Biochemist: Which surface of the target does this nanobody cover? The target is a DUF559 domain-containing protein from Pseudomonadota.

Target sequence: MASLDRFRRNASRRLRSDSTDWERKLWAHLWRIPLKHGHFRRQAPIGKYIVDFACHTLKLVIEIDGAQHNQDANLQRDAERDRWLSSQGYRVVRFTNDDVKHQINAVLDTIYAVVEERRLFKGDR

Starting nanobody, numbered sequentially along its chain: EVQLVESGGGVVQPGGSLRLSCAASGFAFSVSVMYWYRQAAGIERELIARIVGSDNTYYVDSVKGRFTISRDNSENTMYLQMNSLRAEDTGLYYCAAIVVSRGSTYPKTYWGQGTLVTVSS

This is the structural model for those sequences.
């Protein structure tokens, strides 16, 4: 009796959580990126969008492209979203699930580099 | 266009030193992620050193203490100082960079053509 209901709940939870596993993996490592002020936030609202990660002080958005949904429609919406975020001063950097899964250190190195660039651009030594 | 050009390879005796250079152009060098890889015959390329920003460095254990990665932002050049060279250091040395252009959302990795280092008596 432990049982089909538990099995169904576990299977459904795993299906819903597959793309968020890589968001959680990245989140667990983001503390390694030193920030002078501010902090990263998960699921951050910016305008009508909710982004995977944001540092509002540096106006930096980090997105992990989730499980591959509707490719064409998603690409168009992603481009519109990125243009709007850029118009508000945000820098958007995107990684795939495979990047986080297989190359987490390179992902963190890249984020570190972008954080340093944003500091230099804003005149922060 | 992004370009990476390695130089400074050559033939050296065991225990000797070489300094490799990677001249970079076409991207914001000072804040990029830069790497040195090496490839010995019959083996896949292996990461040996990495620099992020001005001083965030990493080395694989086999070169730690003997090799030093550095960068000169005024010359857009990354260096690898190799001391106490051993026969197993022989190989083709590549620089690489991960670049996130200001007009692009996806990072892209670029590679140089390589410079050959031979350690032999």
């Amino acid at each position: 009796m432990a049982s089909l209901d538990r099995f169904r709940r576990n299977a459904s939870r795993r299906l819903r959580s597959d793309s968020t596993d890589w968001e959680r993996k990245l989140w667990a490592h983001l503390w390694r990126i030193p920030l002078k002020h501010g902090h990263f936030r998960r699921q951050a609202p910016i305008g009508k969008y909710i982004v995977d990660f944001a540092c509002h002080t540096l106006k930096l958005v980090i997105e992990i492209d989730g499980a591959q949904h509707n490719q064409d429609a998603n690409l168009q919406r992603d481009a519109e979203r990125d243009r709007w975020l850029s118009s508000q001063g945000y820098r958007v950097v995107r990684f795939t699930n495979d990047d986080v899964k297989h190359q987490i250190n390179a992902v963190l190195d890249t984020i570190y580099a972008v954080v340093e660039e944003r500091r230099l651009f804003k005149g922060d030594r | 266009e992004v370009q990476l050009v390695e130089s400074g390879g050559g033939v050296v005796q065991p225990g000797g030193s070489l300094r490799l250079s990677c001249a970079a152009s076409g991207f914001a060098f000072s804040v990029s992620v830069m790497y040195w890889y090496r490839q010995a015959a019959g083996i896949e390329r292996e990461l040996i050193a990495r620099i992020v920003g001005s001083d965030n460095t990493y080395y694989v254990d086999s070169v730690k203490g003997r090799f030093t990665i550095s960068r000169d932002n005024s010359e857009n050049t990354m260096y690898l100082q190799m001391n106490s060279l051993r026969a197993e250091d022989t190989g083709l040395y590549y620089c690489a960079a991960i670049v996130v252009s200001r007009g692009s959302t996806y990072p892209k990795t670029y590679w140089g053509q390589g410079t050959l280092v031979t350690v032999s008596s």

Structural biologist: It covers a strand and a neighbouring helix. The binder's CDR3 runs along the target strand from R91 to F95, while CDR1 and CDR2 meet the helix from D109 to E117. Structures and binding changes alike are predicted and scored by computer, with nothing measured at the bench.

Biochemist: Let's call the best design at each point the parent sequence. What does the binder swap R50->W do?

Structural biologist: It gives a large predicted loss. In CDR2, R50 forms a salt bridge with target D109, whereas the mutant cannot be placed reliably on the target. Tryptophan is bulky and neutral, so it probably deprives that carboxylate of an important charged partner.

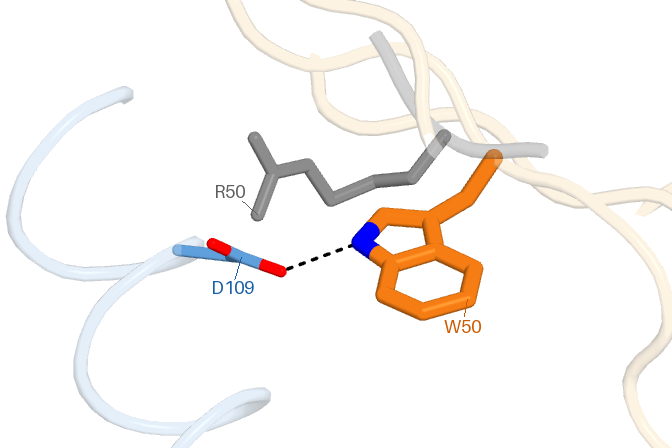
R50->W beside target D109, with the old side chain in gray, the new one in orange and the target residue in blue. Dashes in these pictures mark polar contacts in a single prediction; the text goes by what most predictions agree on, which may be fewer bonds.

Biochemist: What about V31->L/R50->L?

Structural biologist: Predicted affinity falls sharply. Binder V31, in CDR1, normally rests against target E117, but this mutant's binding position is uncertain. Losing the salt bridge to target D109 again is a plausible cause, although the two swaps aren't separated.

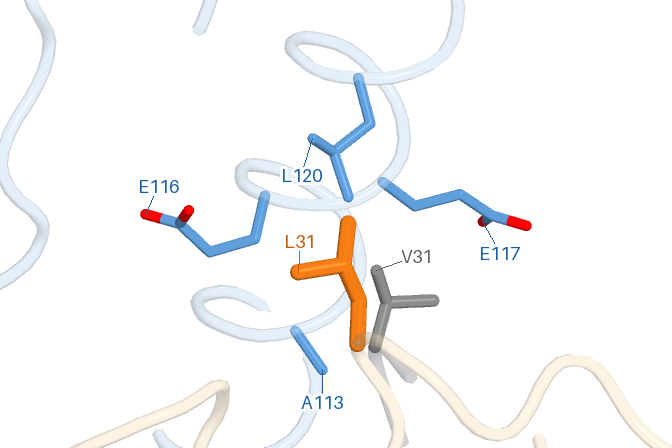
V31->L, overlaid on the parent sequence's pose, near target A113, E116, E117 and L120.

Biochemist: And Y106->K, in CDR3?

Structural biologist: The modelled interaction gets weaker. Binder Y106 hydrogen-bonds to target D65 and lies against target R94. Lysine loses that bond and only grazes the arginine. Tyrosine seems suited to both neighbours, offering a hydroxyl to the acid and a flat, uncharged ring to the arginine.

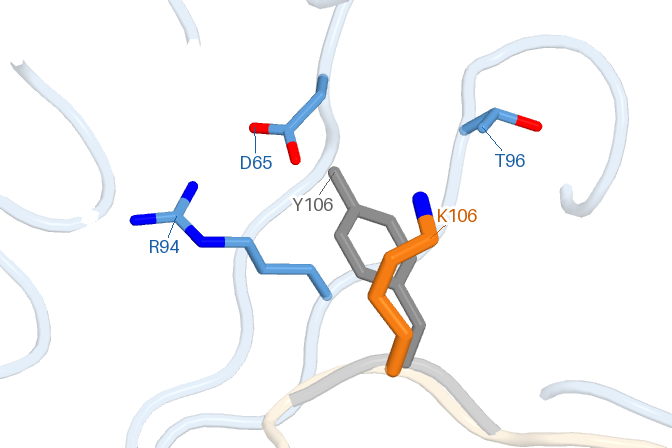
Y106->K with target D65, R94 and T96.

Biochemist: How does V52->Y/I98->T fare?

Structural biologist: It is far inferior by the score. Binder V52 sits against D109, Y112 and A113 on the target helix, and binder I98 meets target T110. The mutant has no dependable placement. Tyrosine may crowd the helix, or threonine may supply too little nonpolar surface.

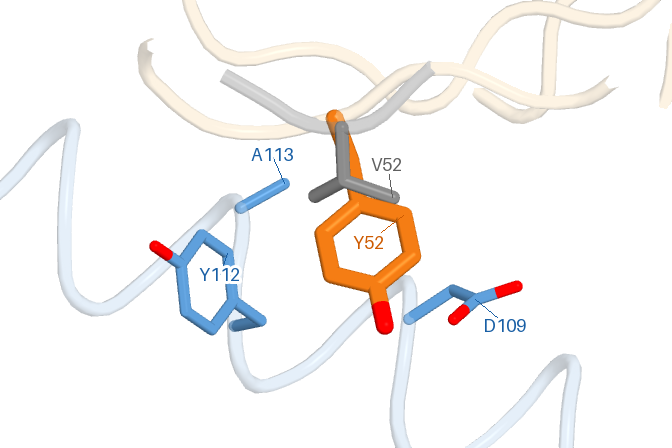
V52->Y, overlaid on the parent sequence's pose, with target D109, Y112 and A113.

Biochemist: What happens with V31->F/R102->P?

Structural biologist: That is a predicted gain, and the mutant becomes the parent sequence. Binder F31 keeps valine's contact with target E117 and also reaches target L120 and F121. Binder position 102 only brushes target R91, before and after. The larger ring may help by covering hydrophobic surface, and proline may stiffen CDR3, but neither can be credited alone.

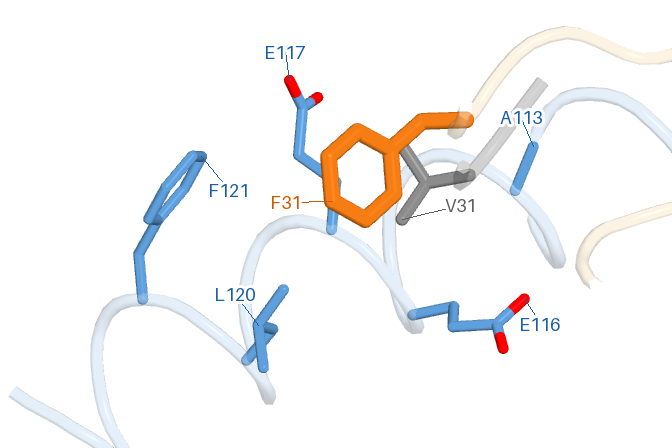
V31->F among target A113, E116, E117, L120 and F121.

Biochemist: What does T105->W/Y106->N do?

Structural biologist: It is expected to reduce affinity greatly. Binder T105 contacts target D82, V92 and R94, and its backbone hydrogen-bonds to that of R94. Tryptophan still leans on R94 but loses the rest, while binder N106 finds no lasting partner. Together the swaps appear to loosen CDR3's hold on the strand.

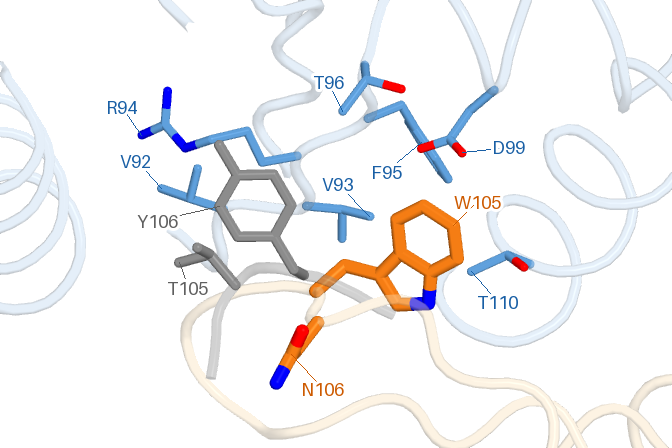
T105->W/Y106->N with target residues including V92, V93, R94 and F95.

Biochemist: And Y106->E/P107->S?

Structural biologist: The modelled interaction gets much weaker. In the parent sequence, P107 nestles against target V93, F95 and T110; the mutant's arrangement is unresolved. Glutamate could be repelled by target D65, the tyrosine's former partner, and serine gives up proline's rigid, nonpolar ring.

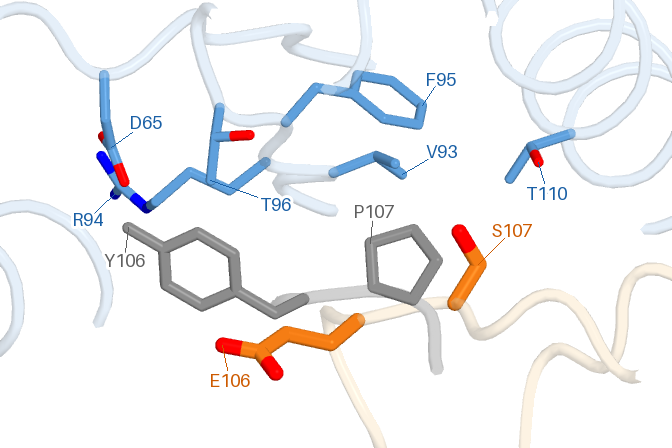
Y106->E/P107->S with target D65, V93, R94, F95, T96 and T110.

Biochemist: How about V52->W/I98->H?

Structural biologist: Predicted affinity drops steeply, and no trustworthy binding geometry emerges. In the parent sequence, V52 lies on the helix and I98 touches target A106 and T110. Both mutants at this pair put a large ring at 52 and a more polar residue at 98, so I can't tell which change is less tolerated.

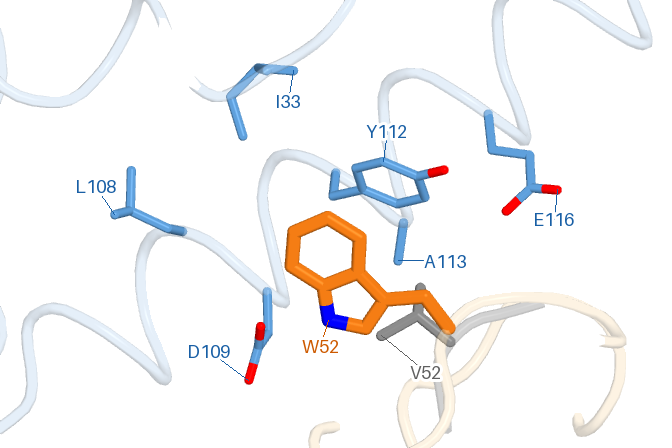
V52->W, overlaid on the parent sequence's pose, with target residues including D109, Y112 and A113.

Biochemist: What comes of A28->E/S32->A, in CDR1?

Structural biologist: Predicted affinity rises, and both swaps join the parent sequence. Neither binder position makes a persistent contact with the target before or after, so the contacts don't explain the gain.

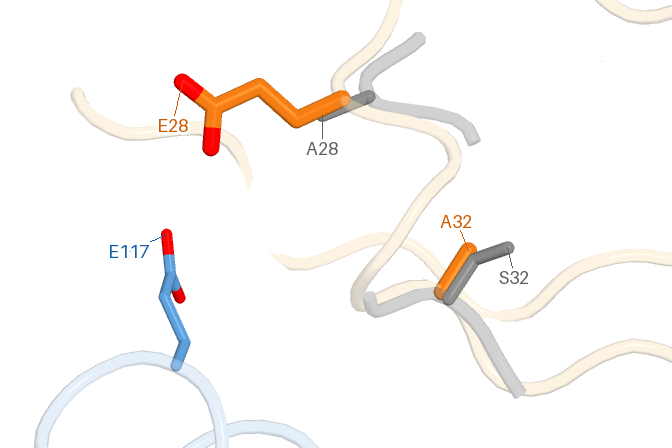
A28->E/S32->A with target E117.

Biochemist: And N56->D/S104->Y?

Structural biologist: It brings a large predicted loss. Binder D56 keeps asparagine's contact with target Y112 and even adds a hydrogen bond to it. Binder S104 lightly touches target R91 and V92, and tyrosine there skims only R91. Those small changes don't account for the result, but they show that an extra hydrogen bond doesn't guarantee a better design.

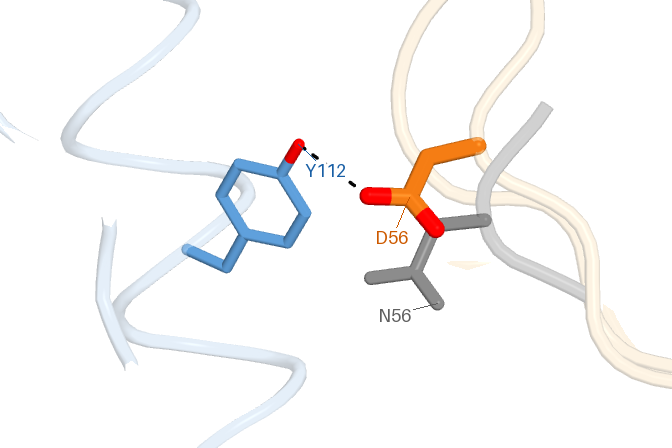
N56->D beside target Y112.

Biochemist: What is the result for N56->S/P107->H?

Structural biologist: By the score, it is much inferior. The mutant can't be positioned with confidence, so the fate of binder position 56's contact with target Y112 is unknown. Histidine may fit poorly where proline meets target V93, F95 and T110, though each replacement of that proline comes with a second swap.

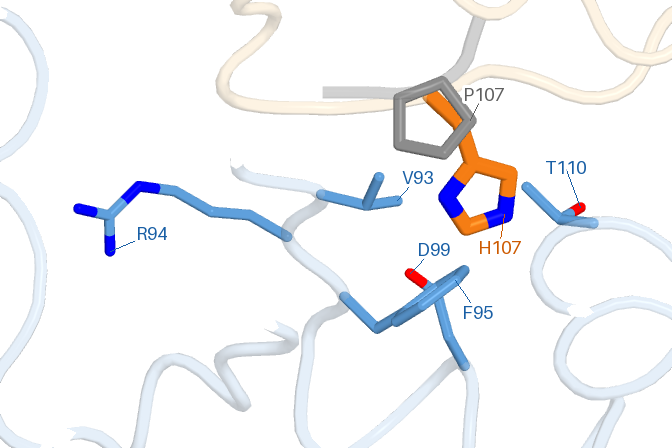
P107->H with target V93, R94, F95, D99 and T110.

Biochemist: What about S101->P on its own?

Structural biologist: It is expected to enhance affinity, and it is carried into the parent sequence. Serine and proline both make a backbone hydrogen bond to target R91, while binder P107 loses its contact with target V93. Since proline restricts the backbone, my inference is that it holds CDR3 in a shape that suits the strand.

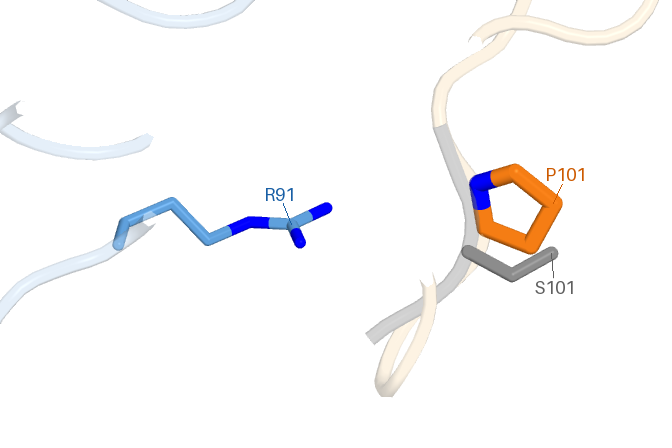
S101->P beside target R91.

Biochemist: And P101->R at the same position?

Structural biologist: Predicted affinity falls. The backbone hydrogen bond to target R91 gives way to a glancing contact, and binder V100 loses touch with target V93. Binder F31 gains target E116 and binder P107 regains V93, evidently without compensating. A looser loop, or a positive charge near target R91, could be responsible.

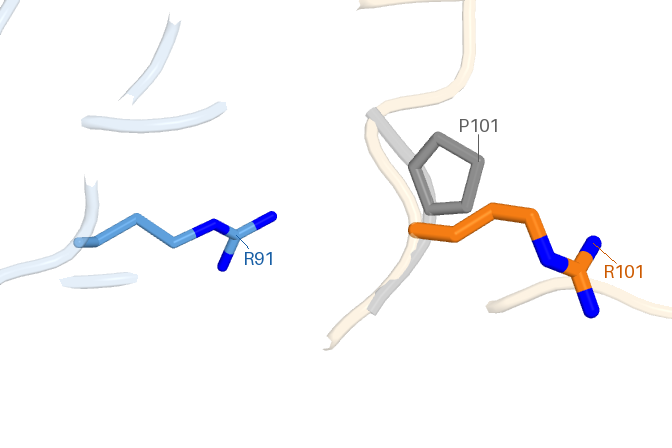
P101->R beside target R91.

Biochemist: How does R50->Y/Y106->K compare?

Structural biologist: The modelled interaction is far weaker, with no convincing placement. The swaps remove the binder side chains that pair with target D109 and D65. Y106->K is already unfavourable alone in the starting design, and tyrosine at 50, like tryptophan and leucine, cannot form a salt bridge, so both probably contribute.

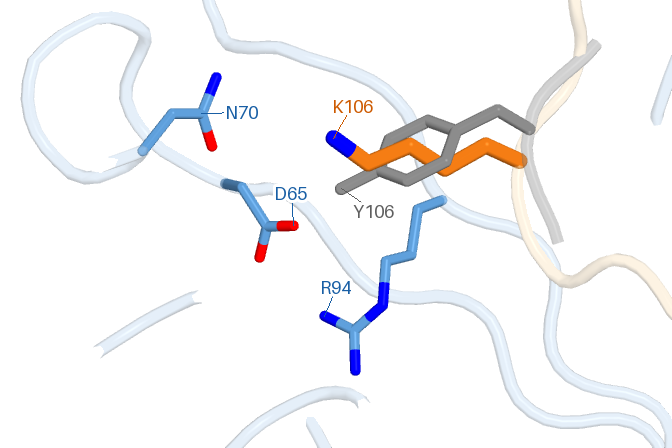
Y106->K with target D65, N70 and R94.

Biochemist: What does F31->K/N56->K give?

Structural biologist: A predicted loss. Binder K31 forms a salt bridge with target E117 but gives up phenylalanine's contact with target L120. Binder K56 still rests on target Y112, and elsewhere binder P101 loses its backbone bond to target R91. Hydrophobic coverage may be worth more than charge pairing at 31, although the second swap clouds the comparison.

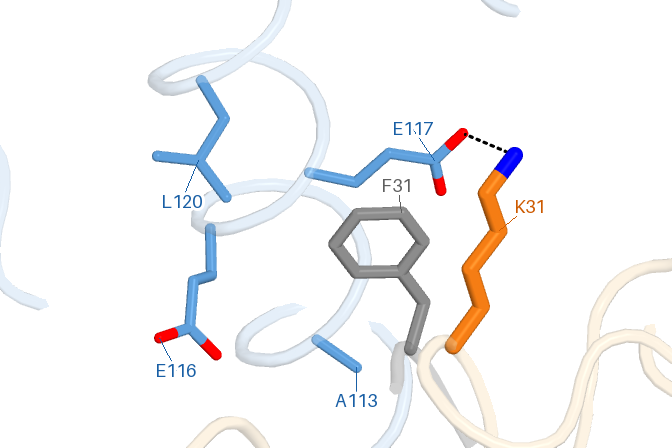
F31->K with target A113, E116, E117 and L120.

Biochemist: And V33->I/Y106->S?

Structural biologist: That mutant is expected to reduce affinity substantially. Binder V33 touches target D109, and isoleucine extends this to T110 and A113. Binder S106, however, loses the hydrogen bond to target D65 and scarcely reaches target R94. Given the other mutants at 106, the missing tyrosine is the likelier cause.

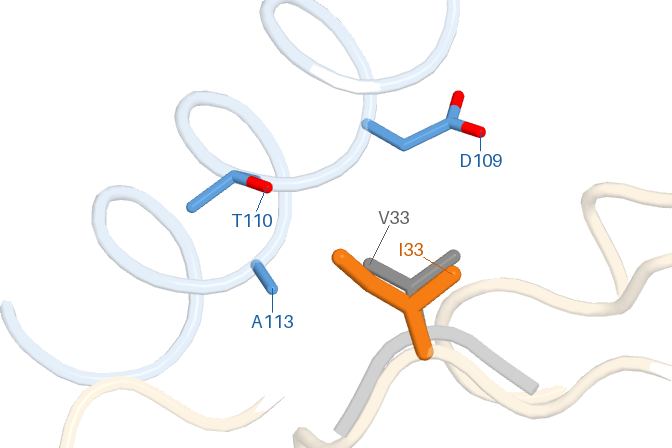
V33->I with target D109, T110 and A113.

Biochemist: Which design is best overall?

Structural biologist: The one carrying A28->E/V31->F/S32->A/S101->P/R102->P. It is far superior to the start by the score, and its interface is predicted with confidence.

Final sequence: EVQLVESGGGVVQPGGSLRLSCAASGFEFSFAVMYWYRQAAGIERELIARIVGSDNTYYVDSVKGRFTISRDNSENTMYLQMNSLRAEDTGLYYCAAIVVPPGSTYPKTYWGQGTLVTVSS

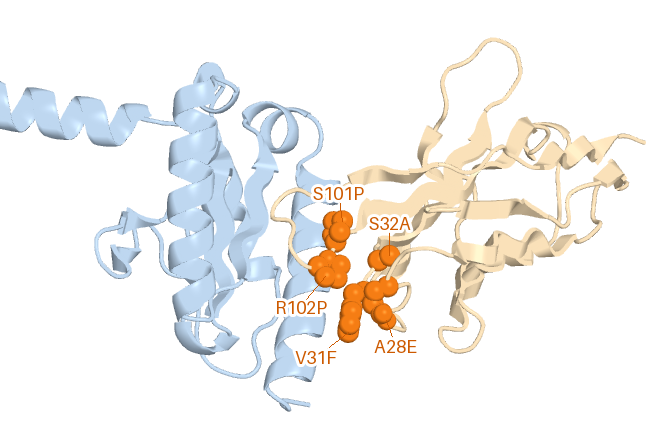
The whole final complex, with the target in pale blue, the binder in pale orange and the side chains that differ from the start as orange spheres.

Biochemist: So what does this target want from a binder?

Structural biologist: Along the helix, the predictions favor a positive partner for target D109, supplied by binder R50 and accompanied by a hydrogen bond from binder Y35. They favor designs that keep aliphatic V52 and I98 against the helix and N56 on target Y112. The best design also has an aromatic ring at binder 31 reaching target E117 and L120, though that swap is never isolated.

Along the strand, they favor backbone hydrogen bonds, from binder V100, P101 and S104 to target R91 and from binder T105 to target R94. Proline is the preferred residue among those tried at binder 101. Binder Y106 spans target D65 and R94, and compact binder P107 sits against target F95 and T110.

The predictions argue against replacing binder R50 or Y106, or putting arginine at 101. Less certainly, because the evidence comes from paired swaps, they also disfavor bulky rings at binder 52, 104, 105 or 107 and polar residues at 98. A new hydrogen bond or salt bridge is favored only if the design as a whole benefits, so preserve the existing hold on both helix and strand.